This site on a Bacillaceae stress protein asks a binder to cover nonpolar loop residues (proline, methionine and phenylalanine) while accommodating nearby lysine and aspartate side chains, whose charges are costly to bury without partners. The binder is an antibody Fv. All structures and binding effects described here are computed, and none is measured.

Target sequence: MFIVGALCLSIASLTACRSNNTKTPTESKQEKKETKVTVDSIMIEFKNVGLQVENQTNLPQKKFGNLRKEGKRIVVPTLGEDKGGRLFEITKKEDLEKVNKYYDKLGNSAPMFFSHTHAKGNFLLQMNGDMKDEEFAKYKDVMDKFIK

Starting Fv: VH: DVQLQESGPSLVKPSQTLSLTCSVTGDSITRGFWSWIRKFPGNRLEYMGFVKSDGSTYYNPSLKSRISITRDTSKNQYYLDLNSVTTEDTATYYCANTKDGYWGQGTLVTVSA VL: DIVLTQSPATLSVTPGNSVSLSCRASQSVLDLFHWYQQKSHESPRLLIKYADELHSGIPSRFSGSGSGTDFTLSINSVETEDFGMYFCQQLFSIPTTFGGGTKLEIK

Predicted complex (target, then binder):
């Protein structure tokens, strides 16, 4: 951070005191400013490698709104009309495990609702169970490489 | 726009096999759950079974071993065979994907001598 | 099998008024629960999926609520096109099961 020149503006009544610091970091360097990983940046990365994440919409409050920081539904057209998954950002590890366990329990109790899930960092991806393992692996790969 | 259409006989004699075809357009039967459901006189609905994405099946125990559901992925069709029918099998038969809310128009099958 | 009990069996309403239809499950089905409309000689039409999600193309006067065992379909300001049969379905347990239906008719 680049900040401060010597700022002695001399109130010099009789002597000029000049600080000639041009300490502007010349580059707004993009610096090593950390790029924060978000739901949106993960979606962009999915799209950059050719994976489908269409019709991104916010999740309703009842879809873990009290546990998650953010969440979006996506559509993956090759799975069929209006089929896809959800990407959650959940900052407390305990809460992320609670949501992950919900999907596990759902698939065990209601086999028609089996889902693929993958957790990395503060993010959980849930995907329609009809997606082939090898296709879901591509989404996992992006998450594993892009997130921390 | 997913569409399902049943076809087959409207009249079957007791002890014969009832065979129906469901033709699906707008989606592939290699994804999801593809079901047969019937509606008896008096509006009672009974879930008969499904074939799912990997070709495996589920049959309602109420039908015991009388039911078979098969598919032909090259034609995007799936089928119902119900063996040894009686007059109690008279119903409107639907093919459906109820998880996603798609239903055929239904075909009335009467079992009568 | 999970039993779904719909009430009332018949509901008479003057167009413009609002109604609520009830469906009760014999055990919890979470929110894996759909509502359908079926008019004479037509296919069942999905109205509400997963207890409270309005299906695409369905008018906003329809809404669903509930979870677990008690579910409600509400129609705000009934229109003449709304008359017909309504039934519920649970998708939690296989075999999936249906309610006996509620007939919505003009008063």
């Amino acid at each position: 951070m680049f900040i401060v020149g010597a700022l002695c503006l001399s109130i010099a009544s009789l002597t000029a005191c000049r600080s000639n610091n041009t300490k502007t970091p010349t580059e707004s360097k993009q610096e090593k400013k950390e790029t924060k990983v978000t739901v949106d940046s993960i979606m962009i990365e999915f799209k950059n490698v050719g994976l489908q994440v269409e019709n991104q919409t916010n999740l309703p409050q009842k879809k873990f709104g009290n546990l998650r920081k953010e969440g979006k539904r996506i559509v993956v057209p090759t799975l069929g009309e209006d089929k896809g998954g959800r990407l959650f950002e959940i900052t407390k590890k305990e809460d992320l495990e609670k949501v992950n366990k919900y999907y596990d329990k759902l698939g065990n109790s209601a086999p028609m609702f089996f889902s693929h899930t993958h957790a990395k960092g503060n993010f959980l991806l849930q995907m329609n169970g009809d997606m082939k393992d090898e296709e879901f692996a591509k989404y996992k790969d992006v998450m594993d490489k892009f997130i921390k | 726009d997913v569409q399902l259409q049943e076809s087959g006989p409207s009249l079957v004699k007791p002890s014969q096999t009832l065979s129906l075809t469901c033709s699906v357009t707008g989606d592939s039967i290699t994804r999801g759950f593809w079901s047969w459901i019937r509606k008896f006189p008096g509006n009672r609905l009974e879930y008969m079974g499904f074939v799912k994405s990997d070709g495996s099946t589920y049959y309602n125990p109420s039908l015991k071993s009388r039911i078979s559901i098969t598919r032909d992925t090259s034609k995007n069709q799936y089928y119902l065979d119900l063996n040894s029918v009686t007059t109690e099998d008279t119903a409107t038969y639907y093919c459906a994907n109820t998880k996603d809310g798609y239903w055929g128009q239904g075909t009335l099958v009467t079992v009568s001598a | 099998d999970i039993v779904l009990t719909q009430s009332p069996a018949t509901l008479s309403v003057t167009p413009g008024n609002s109604v609520s239809l009830s469906c009760r499950a014999s055990q919890s089905v979470l929110d894996l629960f759909h509502w359908y409309q079926q008019k004479s000689h037509e296919s069942p039409r999905l109205l509400i999926k997963y207890a409270d999600e309005l299906h695409s193309g369905i008018p906003s006067r329809f809404s669903g609520s509930g979870s677990g065992t008690d579910f409600t379909l509400s129609i705000n300001s009934v229109e003449t096109e709304d008359f017909g049969m309504y039934f519920c379905q649970q998708l939690f347990s296989i075999p999936t099961t249906f309610g006996g239906g509620t007939k919505l008719e003009i008063k």

Numbering is sequential along each chain and follows no antibody scheme. Binder residues carry the prefix VH or VL, and unprefixed residues belong to the target. Each candidate is compared with the parent sequence, the best design up to that point.

## Candidate 1

Binding under VH F33L and VL D52S is predicted to be impaired. In the parent sequence, VH Phe33 rests against Met112 and VL Asp52 forms a salt bridge with Lys62. The candidate has no reliable pose, and the loss of either the ring or the charge could be responsible.

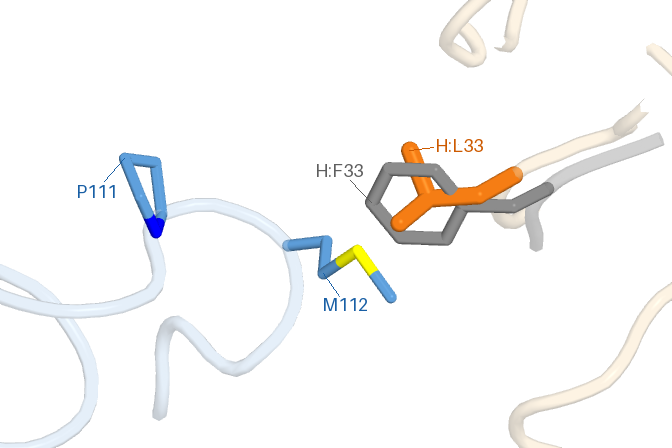
VH F33L is shown beside Pro111 and Met112, with the old side chain gray, the new one orange and target residues blue. Here and below, any dashes link polar atoms that lie close in one sampled model; the discussion ignores those that don't recur across predictions.

## Candidate 2

Under VL Y50R and VL L91T, the interface is expected to weaken. Both original residues lie against Phe113. Charged and polar replacements plausibly suit that ring less well, although their placement is uncertain.

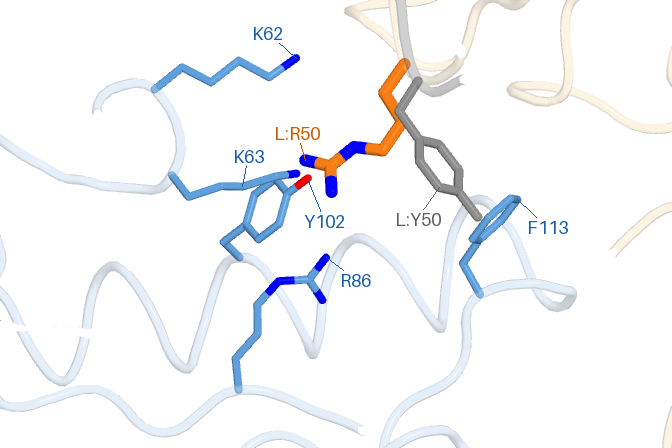
VL Y50R is overlaid on the parent pose with target Lys62, Lys63, Arg86, Tyr102 and Phe113.

## Candidate 3

Following VL F92N, the target is predicted to be bound less well than by the parent sequence. VL Phe92, in CDR-L3, covers Ser109. No dependable pose emerges with asparagine, which probably offers too little packing surface.

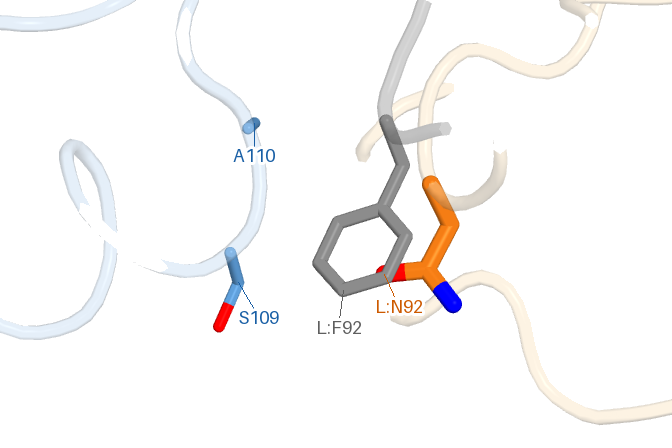
VL F92N is overlaid on the parent pose with Ser109 and Ala110.

## Candidate 4

Modelled binding is impaired under VH R31D. VH Arg31, in CDR-H1, lies along Leu79 and hydrogen-bonds to its backbone. The new contacts are unresolved, but aspartate lacks both the reach and the hydrogen-bond donors of arginine.

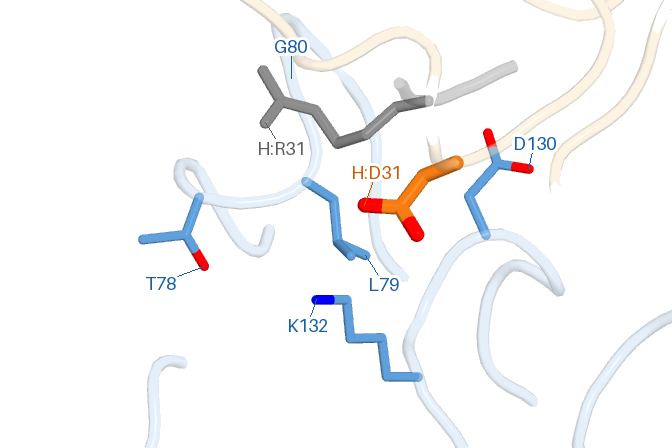
VH R31D is shown with Thr78, Leu79, Gly80, Asp130 and Lys132.

## Candidate 5

Under VL F92E, the computed interface becomes weaker. A carboxylate replaces the ring over Ser109, and the complex is poorly defined. Together with the asparagine result, this suggests a preference for a large nonpolar group.

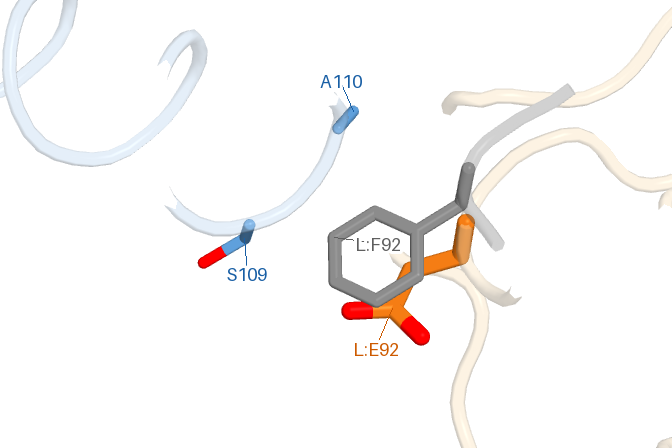
VL F92E is overlaid on the parent pose with Ser109 and Ala110.

## Candidate 6

Following VH Y102N and VL L91I, the target is expected to be held less well. VH Tyr102 only grazes Glu81 in the parent sequence, whereas VL Leu91 contacts Phe113. Isoleucine branches closer to the backbone and may fit the ring poorly, but the pose is uncertain and neither edit is isolated.

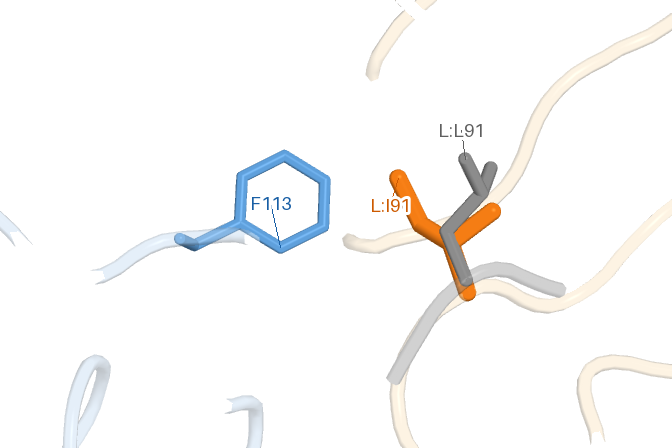
VL L91I is overlaid on the parent pose with Phe113.

## Candidate 7

Predicted binding suffers under VH D100T. VH Asp100, in CDR-H3, forms a salt bridge with Lys83. Threonine yields no settled pose, and presumably gives up this pairing without supplying a replacement.

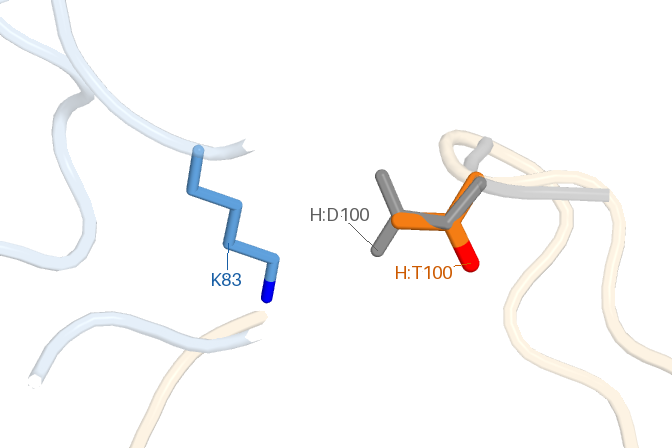
VH D100T is shown with Lys83.

## Candidate 8

Under VL I94R, the interface is modelled as weaker. VL Ile94 meets Pro111 in a nonpolar contact. Arginine cannot be placed reliably, and its charged tip is probably a poor match for the proline ring.

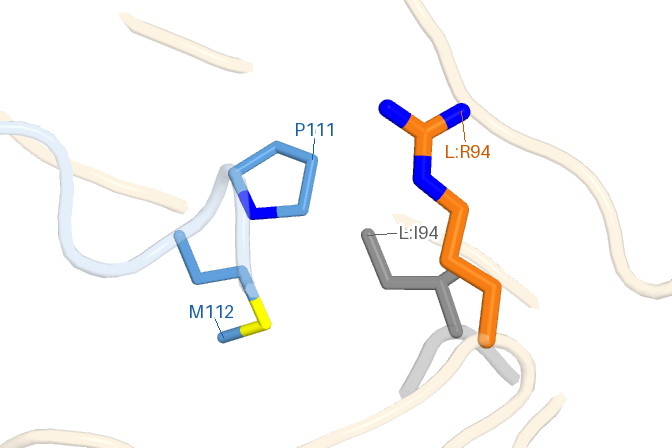
VL I94R is overlaid on the parent pose with Pro111 and Met112.

## Candidate 9

Following VL D52G and VL I94V, the target is predicted to be bound more weakly. Glycine removes the charge paired with Lys62, and valine shortens the side chain against Pro111. Either may matter, and no trustworthy structure distinguishes them.

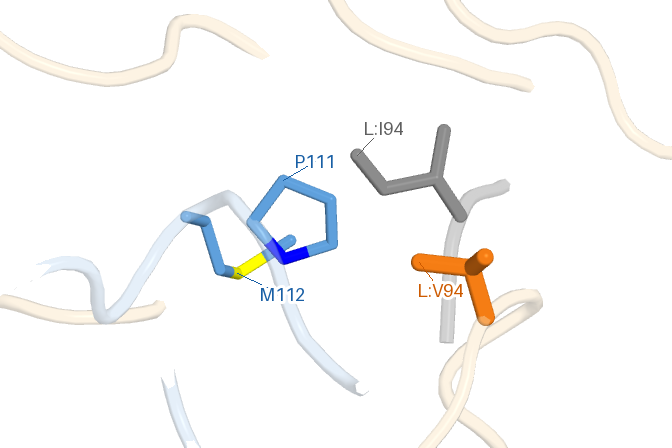
VL I94V is shown with Pro111 and Met112.

## Candidate 10

Binding under VH K99E and VL L91A is computed to be impaired, so the starting Fv remains the parent sequence. VH Lys99 hydrogen-bonds to the Met112 backbone and lies against Met112 and Phe113, while VL Leu91 also meets Phe113. The new arrangement is unclear, but losing a donor and trimming the ring's surroundings are both plausible costs.

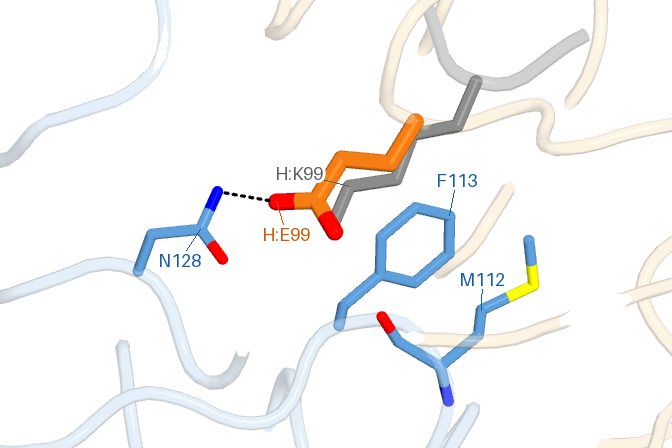
VH K99E is shown with Met112, Phe113 and Asn128.

## Candidate 11

Under VH T98L and VH D100Y, the predicted interface becomes much stronger, and both edits are carried forward. VH Tyr100 trades the salt bridge with Lys83 for packing against that lysine, and hydrogen-bonds to Asn128 and Asp130. VH Leu98 brushes Met112, where threonine has no persistent contact.

The Fv also shifts on the target. VH Asp27 now pairs with Lys83, while VH Arg31 bonds to the Asp130 backbone and forms a salt bridge with Glu135. Hydrogen bonds are lost between VH Arg31 and Leu79, VH Gly32 and Asp130, and VH Lys99 and Met112. Tyrosine's combination of a flat ring and a polar tip seems well suited here, but the gain belongs to the two edits together.

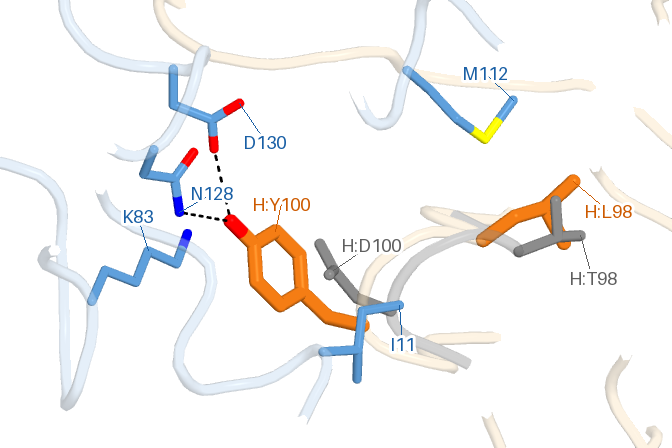
VH D100Y and VH T98L are shown with Lys83, Met112, Asn128 and Asp130, with the old binder overlaid on the new pose.

## Candidate 12

Following VH R31Y, the target is expected to be bound less well than by the new parent sequence. Arginine's contacts with Leu79, the Asp130 backbone and Glu135 give way to glancing contact with Asp130 and Lys132. The pose moves, and VL Leu30 leaves Lys105. As with aspartate, the absence of a long, positive hydrogen-bond donor is the likely cause.

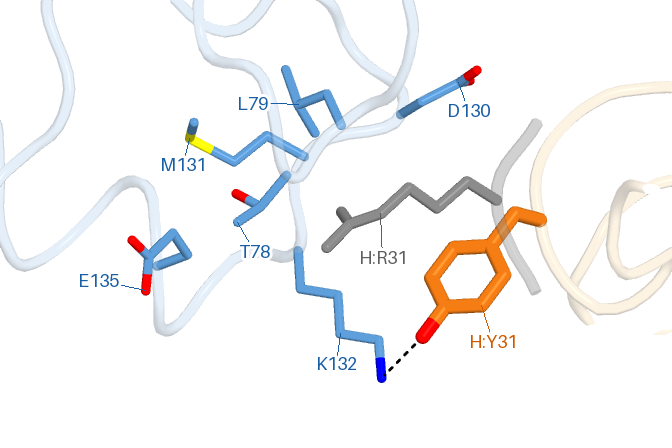
VH R31Y is shown with Leu79, Asp130, Lys132 and Glu135.

## Candidate 13

Binding under VH D27Y and VL D31E is predicted to improve, and both edits are retained. VH Tyr27 replaces the salt bridge to Lys83 with packing against Gly80 and Lys83, plus hydrogen bonds to Asp130 and the Leu79 backbone. VL residue 31 only skims target Tyr102, before and after.

Elsewhere, VH Tyr102 gains a hydrogen bond to Lys83, and VH Arg31 comes near the like charge of Lys132. The contacts suggest that tyrosine again suits this region, although its contribution is not isolated.

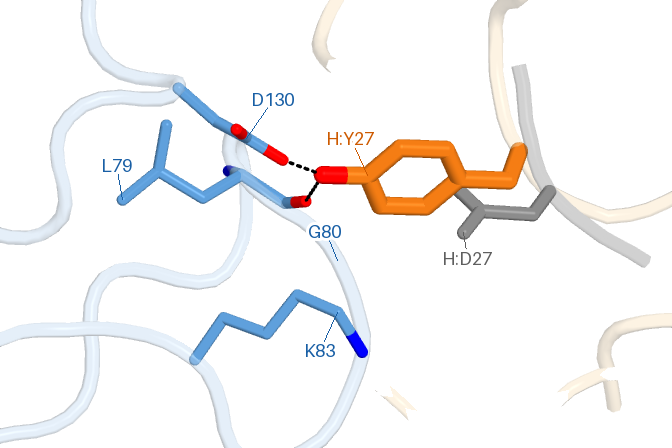
VH D27Y is shown with Leu79, Gly80, Lys83 and Asp130.

## Candidate 14

Under VH K99R and VH Y102A, the interface is expected to weaken. VH Lys99 by now contacts Phe113, hydrogen-bonds to Asn128 and pairs with Asp130. Arginine keeps the Phe113 and Asp130 contacts but exchanges Asn128 for the backbones of Met112 and Phe114. Alanine gives up the packing and hydrogen bond between VH Tyr102 and Lys83.

VH Leu98 settles against Met112, while VH Tyr27 loses its bond to Leu79. The losses apparently outweigh the gains, but cannot be assigned to one edit.

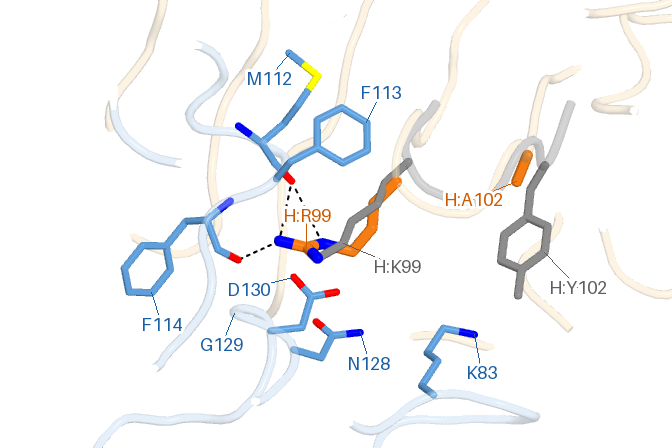
VH K99R and VH Y102A are shown with Lys83, Met112, Phe113, Phe114, Asn128 and Asp130.

## Candidate 15

Following VH Y100R, the target is predicted to be bound far less well than by the parent sequence. The edit removes a ring that lies against Lys83 and Asp130, along with tyrosine's hydrogen bonds to Asn128 and Asp130. No credible pose results. Arginine probably fails to reproduce that fit and may also be repelled by Lys83.

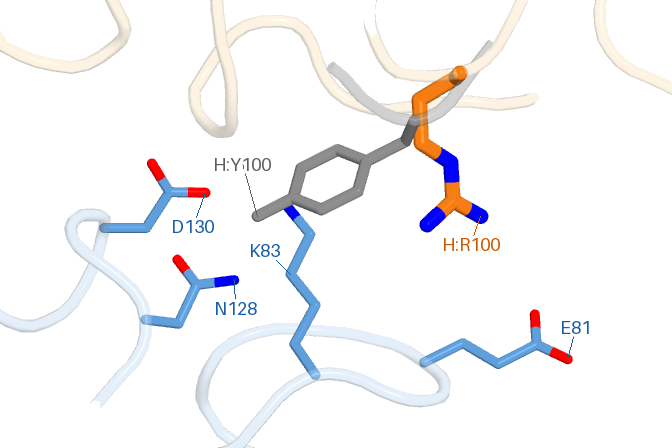
VH Y100R is shown with Glu81, Lys83, Asn128 and Asp130.

## Candidate 16

Computed binding improves under VL L32P, and the edit is kept. Proline in CDR-L1 contacts Leu106 and Phe113 just as leucine does, so its own partners do not explain the result. A backbone-to-backbone hydrogen bond appears between VL Phe92 and Ala110, possibly because the compact, rigid proline lets CDR-L3 seat more closely.

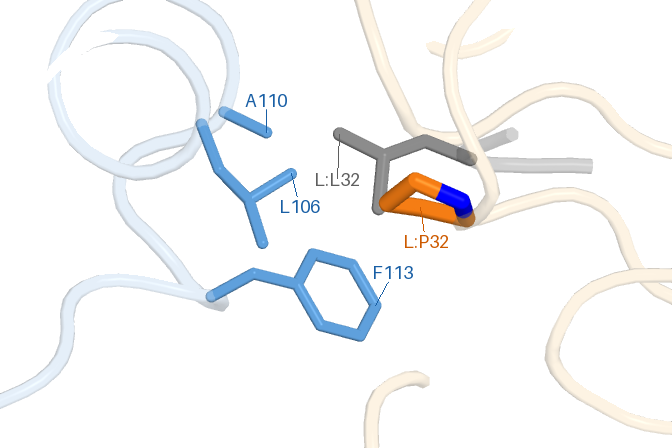
VL L32P is shown with Leu106, Ala110 and Phe113.

## Final design and site preferences

Candidate 16 is the best design overall, with a confidently modelled interface and far better predicted binding than the starting Fv. It carries VH D27Y, VH T98L, VH D100Y, VL D31E and VL L32P.

Final Fv: VH: DVQLQESGPSLVKPSQTLSLTCSVTGYSITRGFWSWIRKFPGNRLEYMGFVKSDGSTYYNPSLKSRISITRDTSKNQYYLDLNSVTTEDTATYYCANLKYGYWGQGTLVTVSA VL: DIVLTQSPATLSVTPGNSVSLSCRASQSVLEPFHWYQQKSHESPRLLIKYADELHSGIPSRFSGSGSGTDFTLSINSVETEDFGMYFCQQLFSIPTTFGGGTKLEIK

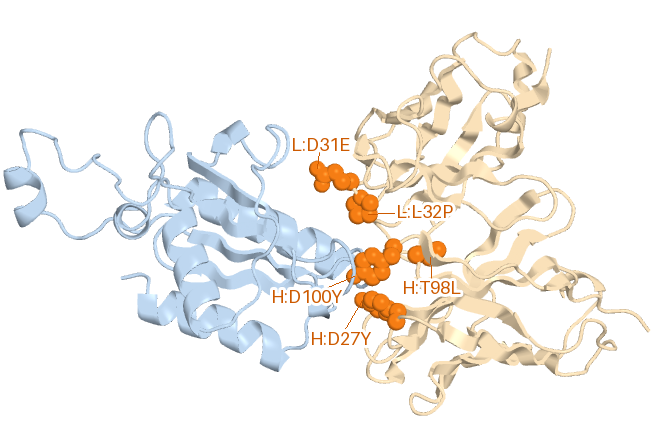
The final complex shows the target in pale blue and the binder in pale orange, with side chains that differ from the start as orange spheres.

On the polar side of the site, the predictions favor tyrosines at VH 27 and VH 100, which combine packing against Lys83 with hydrogen bonding to Asp130, supported by VH Tyr102 at Lys83. Long positive side chains complete this network, with VH Arg31 reaching Glu135 and VH Lys99 reaching Asn128 and Asp130.

On the nonpolar side, they favor VL Pro32, VL Tyr50 and VL Leu91 around Phe113, VH Phe33 and VL Ile94 at Pro111, and VL Phe92 over Ser109. In the final model, VL Asp52 also pairs with Lys62 and VL Glu31 hydrogen-bonds to target Tyr102, although neither position is tested alone.

Single edits argue against aspartate or tyrosine at VH 31, threonine or arginine at VH 100, asparagine or glutamate at VL 92, and arginine at VL 94. More broadly, the predictions favor preserving nonpolar cover, and giving up a salt bridge only when packing and hydrogen bonds take its place.